Substitutions in a minibinder against Rikenella RcoM

The binder covered a surface of the CO-responsive transcriptional regulator RcoM built from β-strands and their connecting loops. The 76-residue starting design laid a strand along the target's sheet and brought helices against its face. All structures and binding outcomes described here come from computation, not from experiment.

Target sequence: MDKRYFLRYRQSASAYAAPHRRIRPGWRDAFSGDAGLAAASENAGLQQSIFIKEKERFRKIDFQTILFVEALGSYCCVHLDGGHDMTLSFTLAEITPKLQSGAFLRVHRSYIVNIDRIDAFIGNTLCIGQHRIPVSKQHRSEVMRKFNILGSAR

Starting binder: QPEAFVIDFREYGMDAEQARLARRAFFREVRRFGVRDPEDVERYLRLFGEAIKKEGARTKRDIERIAKEVIEQQQQ

A model of the two together, with the target as the first chain:
């Protein structure tokens, strides 16, 4: 039985997508109690996710799978890992309260980005995978404050 | 209650950039025609995807034309 390899396979397959879904953080928080361990993992998942109604069910979308949200008039498109997306009947202003617990930042009148998914910043453009997301002049200072730049005084 | 649509334009042979262009074109026409019912929007979006696939549309001009035609035909 390869139980240790099976556990490492899960960690390897979803290391960045599942730190809050894995039990690993709970081992480091042993002094938080065993009930706190399980509850913290589920609470972290629920606090780091959004439930979206899709016909007869609510679908859980983990924040770590969200790259950015794009305005489409009265609708928005949530861009996910793997090139998938979801169209929602909500404006950016309407979805914003549901993203408050995550590392999301409005960077443009048309874009909310997941700061944890930014690959690079070039001029006024965020690189998120193959996507290039403009940063408005109004938001530039706030966005730049989020970057931990090697060699800066911060 | 507003609902989410899960439509993957890559199933219709589009790359990510084409899919983004297609979504923008489609929702511009939704706004222009004043389509408000989410069930209609979802249905029209699926019809749009099928039309894109059938024609093999890849250029901005063709994608924009198909978006307009699909919604216009449904609004008659």
């Amino acid at each position: 039985m390869d139980k240790r390899y099976f556990l490492r396979y899960r960690q390897s397959a979803s290391a960045y997508a599942a730190p809050h879904r894995r039990i690993r953080p709970g081992w480091r928080d042993a002094f938080s109690g065993d009930a706190g361990l399980a509850a913290a993992s589920e609470n972290a998942g629920l606090q780091q996710s959004i439930f979206i109604k899709e016909k007869e069910r609510f679908r859980k979308i983990d924040f770590q799978t969200i790259l950015f949200v794009e305005a489409l008039g009265s609708y928005c498109c949530v861009h996910l890992d793997g090139g998938h997306d979801m169209t929602l009947s909500f404006t950016l202003a309407e979805i914003t309260p549901k993203l408050q617990s995550g590392a999301f930042l409005r960077v443009h009148r048309s874009y909310i980005v997941n700061i944890d998914r930014i690959d690079a910043f070039i001029g006024n453009t965020l690189c998120i995978g193959q996507h290039r997301i403009p940063v408005s002049k109004q938001h530039r200072s706030e966005v730049m404050r989020k970057f931990n730049i090697l060699g800066s005084a911060r | 209650q507003p609902e989410a649509f899960v439509i993957d334009f890559r199933e219709y042979g589009m790359d990510a950039e084409q899919a983004r262009l297609a979504r923008r074109a489609f929702f511009r026409e939704v706004r222009r025609f004043g389509v408000r019912d989410p069930e209609d929007v979802e249905r029209y979006l699926r019809l749009f995807g099928e039309a894109i696939k059938k024609e093999g549309a890849r250029t901005k001009r063709d994608i924009e034309r198909i978006a307009k035609e699909v919604i216009e035909q449904q609004q008659q």

Each mutant was made from, and compared with, the best design at that point, called the template. All substitutions were in the binder.

1. P2V+R23H. Binder loop residue Pro2 rested on target Phe90, while Arg23, in the first helix, touched target Cys77 and formed a salt bridge with Asp85. The pair was predicted to be harmful and was dropped. The mutant could not be placed reliably; shorter, mostly neutral histidine may have failed to replace the salt bridge, though P2V could also have contributed.

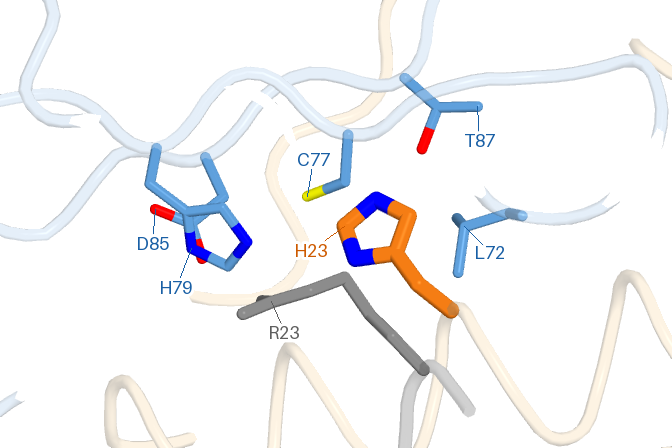
R23H near target Cys77 and Asp85, with the old side chain gray, the new one orange and target residues blue. Throughout, dashed lines are the polar contacts of just the one model drawn; only those that persist from model to model count as bonds in the text.

2. A16P. Ala16, in the first helix, had no lasting target contact. The substitution was predicted to be neutral, so the template stayed. Proline gained no contact either, and binder Arg23 stopped packing against target Asp85.

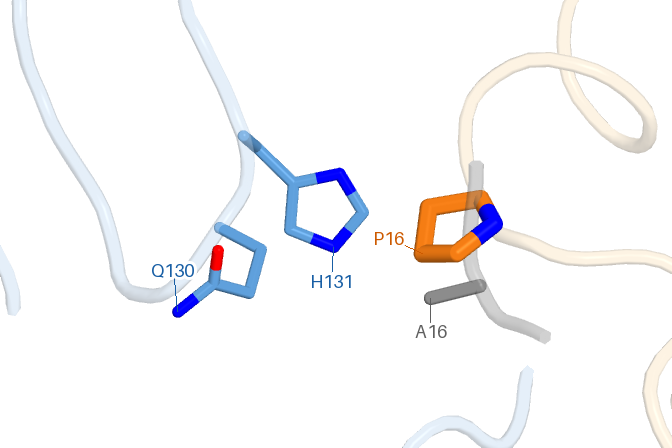
A16P beside target Gln130 and His131.

3. R10K+R20L. Loop residue Arg10 grazed target Gly82 and Gly83, and helical Arg20 had no consistent partner. Predicted binding was essentially unchanged, and neither substitution was kept. Lys10 hydrogen-bonded to the backbone of target Gly82 and Leu20 brushed Glu70, apparently to little net effect.

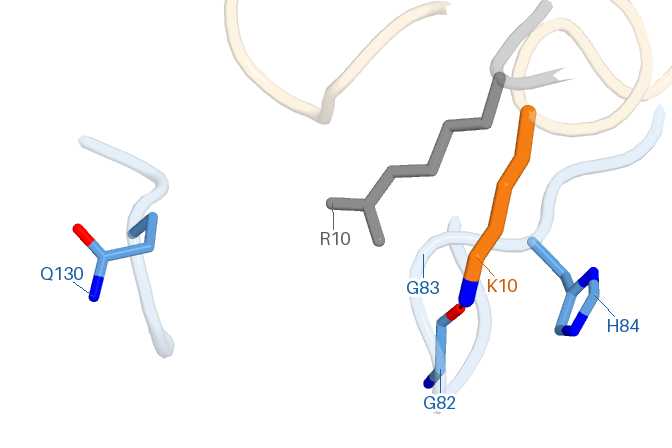
R10K near target Gly82, Gly83 and His84.

4. F27M. Phe27, in the first helix, lay against target Leu72, Tyr75 and Thr87. Its replacement was expected to hurt and was rejected. No dependable binding mode emerged, suggesting that flexible methionine fitted this largely nonpolar patch less well than a flat ring.

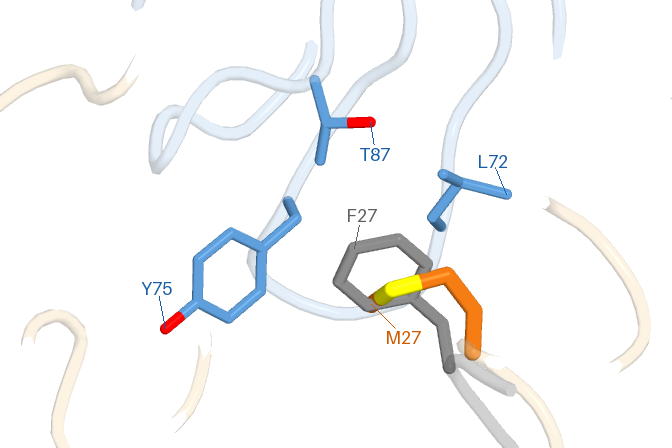
F27M with target Leu72, Tyr75 and Thr87.

5. F5N+R20Y+F27Y. Strand residue Phe5 touched target Tyr75 and Thr87 and paired with the Thr87 backbone. Binder Phe27 shared that patch, while Arg20 lacked a regular contact. The predicted effect was negative, and the template was retained. The mutant's position was uncertain; added polarity at the patch was a plausible cause, but no substitution was isolated.

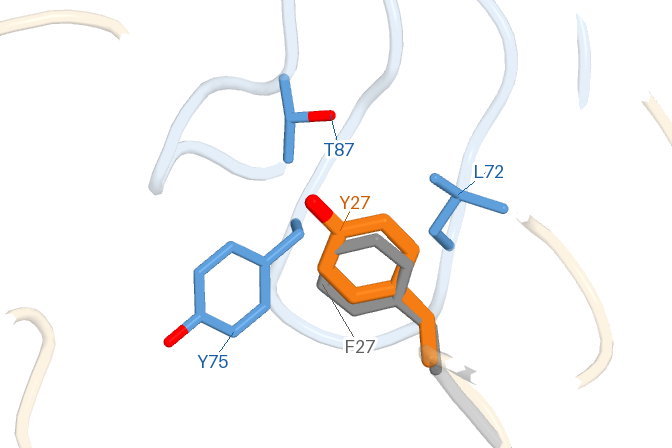
F27Y, laid onto the template's pose, with target Leu72, Tyr75 and Thr87.

6. V6T. Val6, in the strand, leaned on target Met86. The substitution was predicted to stabilize the complex, and the mutant became the template. Thr6 lightly touched target Glu54, Arg59, Asp85 and Met86. Binder Glu3 gained backbone pairing with target Ser89, while binder Arg24 lost its hydrogen bond to target Tyr111. Threonine probably kept valine's strand-favoring branched shape while better suiting the charged neighbors.

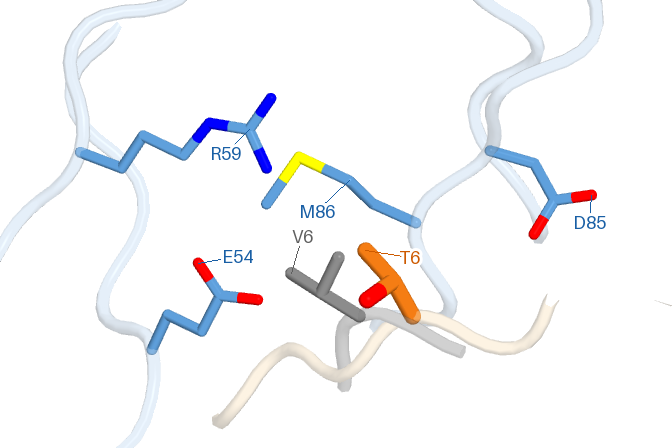
V6T among target Glu54, Arg59, Asp85 and Met86.

7. E3V+A4S+F27M. Binder Glu3 and Ala4 made backbone hydrogen bonds with target Ser89 and Lys53, respectively, and Phe27 covered the Leu72 patch. A large predicted loss ruled this mutant out. It had no well-defined placement. F27M had been unfavorable alone, and the other substitutions may have added to its cost.

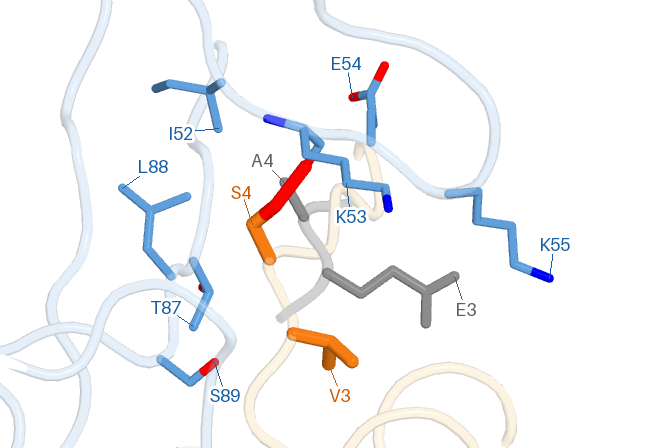
E3V and A4S near target Lys53, Leu88 and Ser89.

8. E3I+E17P. Loop residue Glu3 bonded to target Ser89 through its backbone, and helical Glu17 hydrogen-bonded to the backbone of target Arg132. Together the substitutions were expected to help, and both were carried forward. Ile3 preserved the Ser89 bonds, Pro17 had no stable contact, and binder Ala4 lost its pairing with target Lys53. These contacts did not explain the gain.

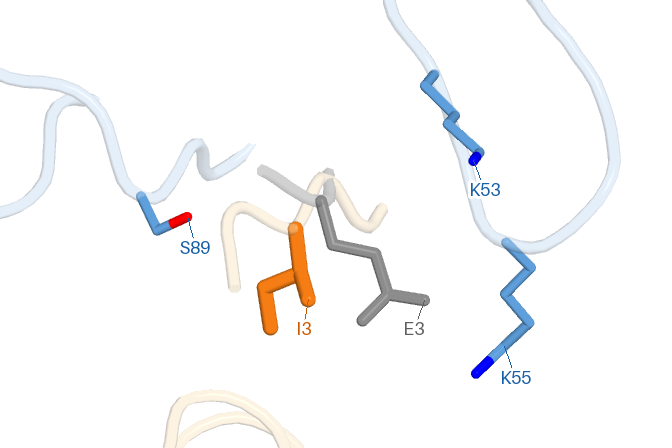
E3I beside target Lys53, Lys55 and Ser89.

9. A16V+R20W. In the first helix, Ala16 still lacked a partner, whereas Arg20 now formed a salt bridge with target Glu70, touched His79 and hydrogen-bonded to Tyr111. The predicted gain was large, making this the new template. Val16 settled against target Gln130 and His131, and Trp20 kept a hydrogen bond to Tyr111. Binder Arg23 picked up a salt bridge to target Glu70, and binder Ile7 paired with the target's Asp85 backbone. Added nonpolar bulk probably improved the fit, although the credit could not be divided.

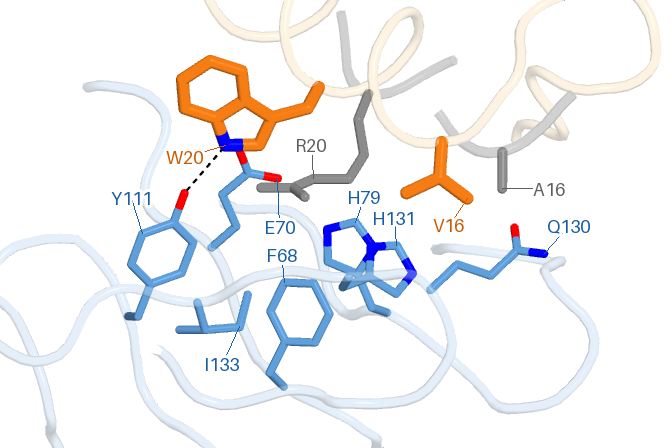
A16V and R20W near target Glu70, His79, Tyr111, Gln130 and His131.

10. A4V+E39N. Strand residue Ala4 skimmed target residues including Ile52, Lys53, Glu54 and Leu88; Glu39, in the second helix, had no persistent contact. The mutant was predicted to destabilize the complex strongly and was discarded. Val4 pressed on those target residues, and Asn39 found no partner. Hydrogen bonds from binder Thr6, Ile7 and Trp20 to target Arg59, Asp85 and Tyr111 disappeared, so valine's bulk may have displaced the strand.

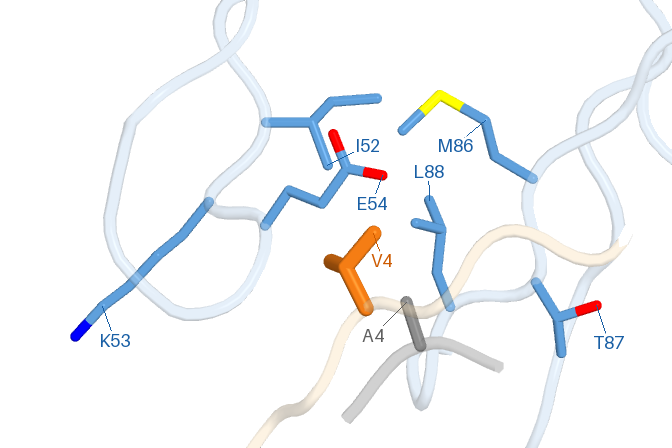
A4V among target Ile52, Lys53, Glu54 and Leu88.

11. I7T+F9R+K54Q. Strand residue Ile7 paired with the backbone of target Asp85; binder Phe9, in a loop, and Lys54, in the second helix, made no sustained contact. The predicted effect was positive, and all three joined the template. Thr7 kept the pairing, Arg9 brushed target Gly83 and Gln130, and Gln54 remained unengaged. The contacts offered no clear cause.

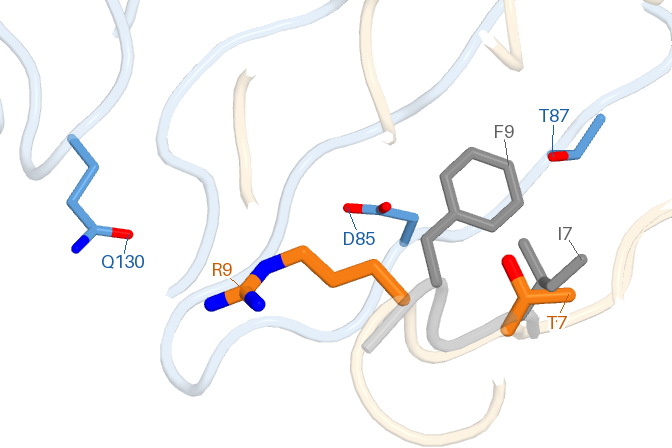
I7T and F9R near target Asp85, Thr87 and Gln130.

12. D8N. Asp8, in the loop after the strand, rested against target His84. This substitution was predicted to be very harmful and was not adopted. Yet Asn8 kept that contact and added hydrogen bonds to target His84 and the Gly82 backbone. The lost negative charge may have mattered, but the contacts did not account for the result.

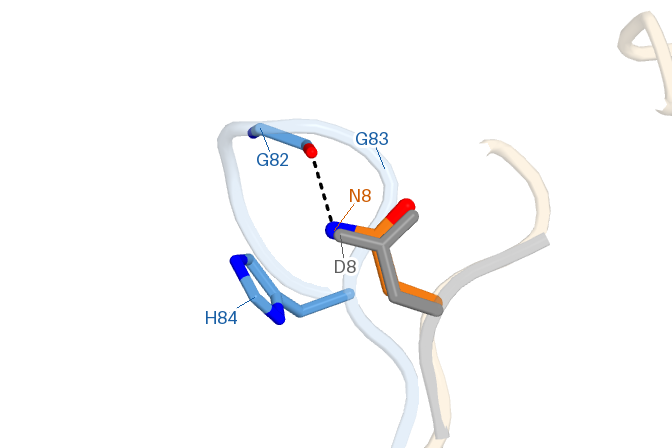
D8N with target Gly82, Gly83 and His84.

13. A4K+D8E. Ala4 sat lightly between the target stretches around Lys53 and Thr87, and Asp8 touched target His84. The pair was expected to hurt badly, leaving the template unchanged. No trustworthy complex was obtained. Lysine may have crowded the strand, or glutamate may have been too long despite preserving the charge.

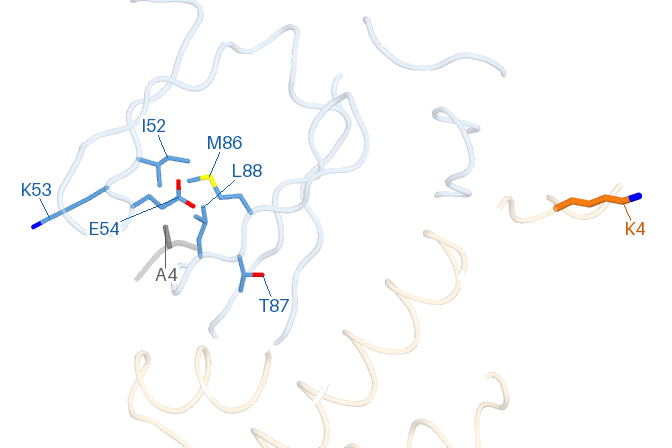
A4K, laid onto the template's pose, near target Ile52, Lys53, Thr87 and Leu88.

14. R23Q. Arg23 formed salt bridges with target Glu70 and Asp85 and lay against Leu72 and Cys77. The outcome was a predicted loss, so arginine stayed. Gln23 retained the packing and hydrogen-bonded to target Asp85, but binder Arg24 and Trp20 lost their bonds to target Glu70 and Tyr111. A neutral amide probably served the acidic pair less well, even though binder Arg9 now bridged to target Asp85.

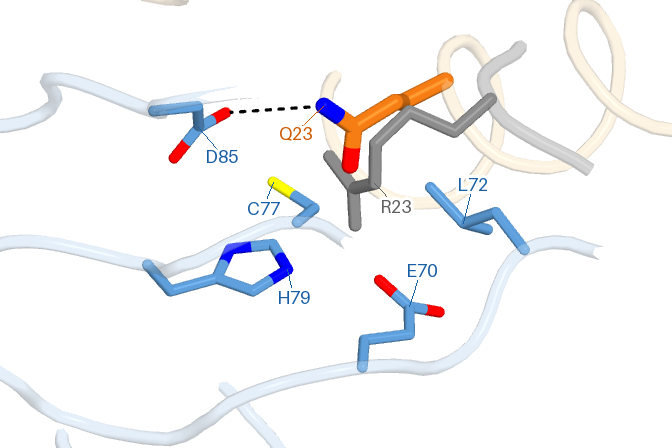
R23Q with target Glu70, Leu72, Cys77 and Asp85.

15. T7I+E11D+Q75M. Thr7 paired with the backbone of target Asp85, while binder Glu11, in a loop, and Gln75, in the third helix, had no regular partners. The predicted effect was strongly negative, and the mutant was set aside. Ile7 only grazed target Asp85, the other new residues stayed unengaged, and binder Asp8 and Val16 lost contact with target His84 and His131. Isoleucine had supported the pairing earlier, so the cause remained unclear.

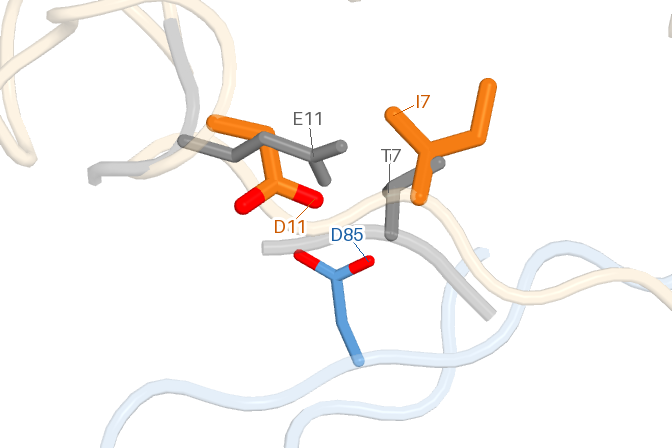
T7I and E11D with target Asp85.

16. A4S+D8N. Ala4 lightly contacted target residues around Lys53 and Thr87, and Asp8 lay on target His84. Marked destabilization was predicted, and neither substitution was kept. The binding mode was unresolved. D8N had been costly alone, so serine's role could not be judged.

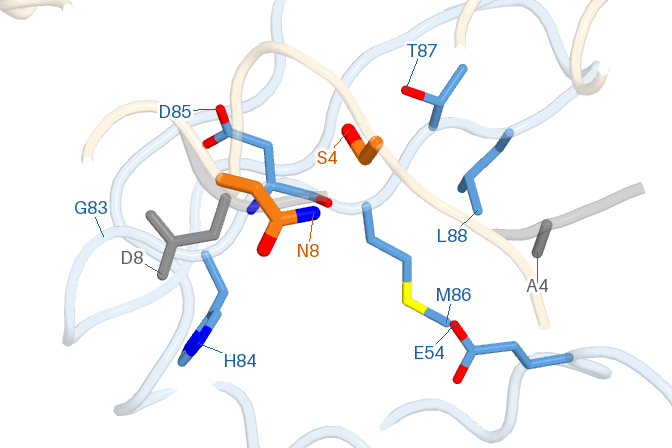
A4S and D8N, laid onto the template's pose, near target Glu54, His84 and Leu88.

17. D40L. Asp40, in the second helix, made no lasting target contact. Leucine was expected to hurt severely and was rejected. It made no such contact either, leaving the loss unexplained at the interface; an effect on the binder's own fold was possible.

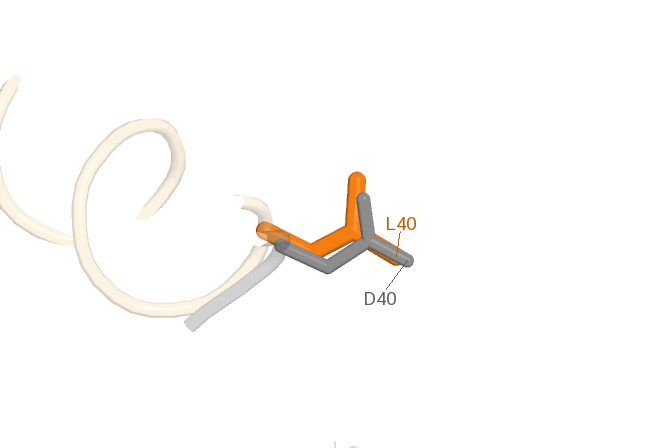
D40L, with no target residue close enough to be drawn.

18. I3T+D8N+Q74A. Ile3 bonded to target Ser89 through its backbone, Asp8 touched target His84, and Gln74, in the third helix, had no steady partner. A large predicted loss left the template in place. Thr3 kept the Ser89 bonds and Asn8 hydrogen-bonded to target His84, but binder Arg10, Trp20 and Arg23 lost bonds to target Gly82, Tyr111 and Glu70. D8N may again have been responsible.

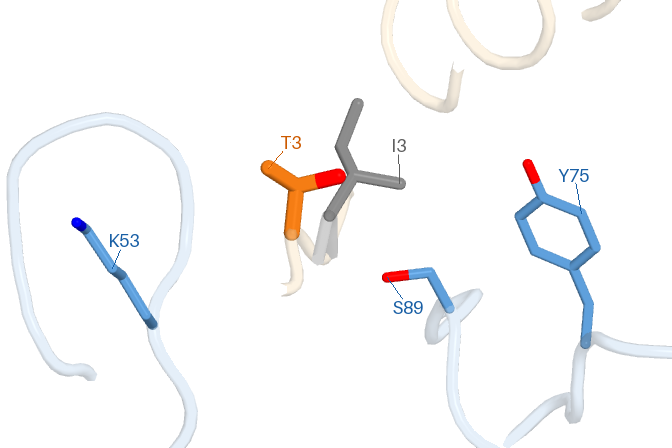
I3T near target Lys53, Tyr75 and Ser89.

The best design was mutant 11, carrying E3I+V6T+I7T+F9R+A16V+E17P+R20W+K54Q. Its interface was modelled with confidence, and its predicted binding was far better than that of the starting design.

Final binder: QPIAFTTDRREYGMDVPQAWLARRAFFREVRRFGVRDPEDVERYLRLFGEAIKQEGARTKRDIERIAKEVIEQQQQ

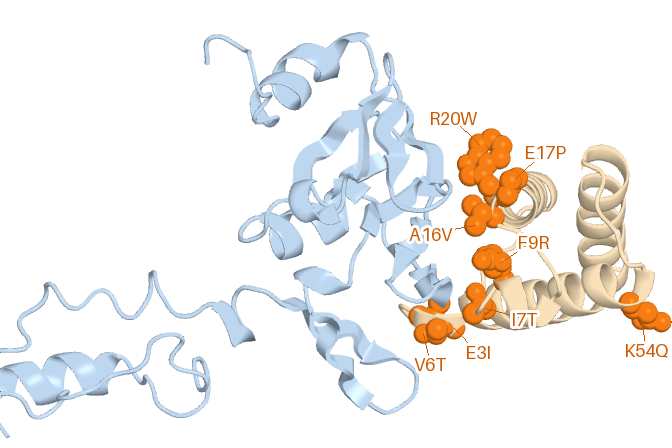
The final complex, with the target pale blue, the binder pale orange and side chains that differ from the start as orange spheres.

The predictions favored backbone pairing of binder positions 3, 5 and 7 with target Ser89, Thr87 and Asp85. Along that strand they favored threonine at 6, finally hydrogen-bonded to target Glu54 and Arg59, followed in the loop by aspartate at 8 against target His84. In the first helix they favored phenylalanine at 27 on target Leu72 and Tyr75, positively charged arginine at 23 between Glu70 and Asp85, and, as a pair, valine at 16 against Gln130 and His131 with tryptophan at 20 by Tyr111.

The predictions argued against asparagine at binder position 8, glutamine at 23, methionine at 27 and leucine at 40, each unfavorable alone. Small alanine also appeared the safest choice at 4, although its replacements were only tested alongside other substitutions.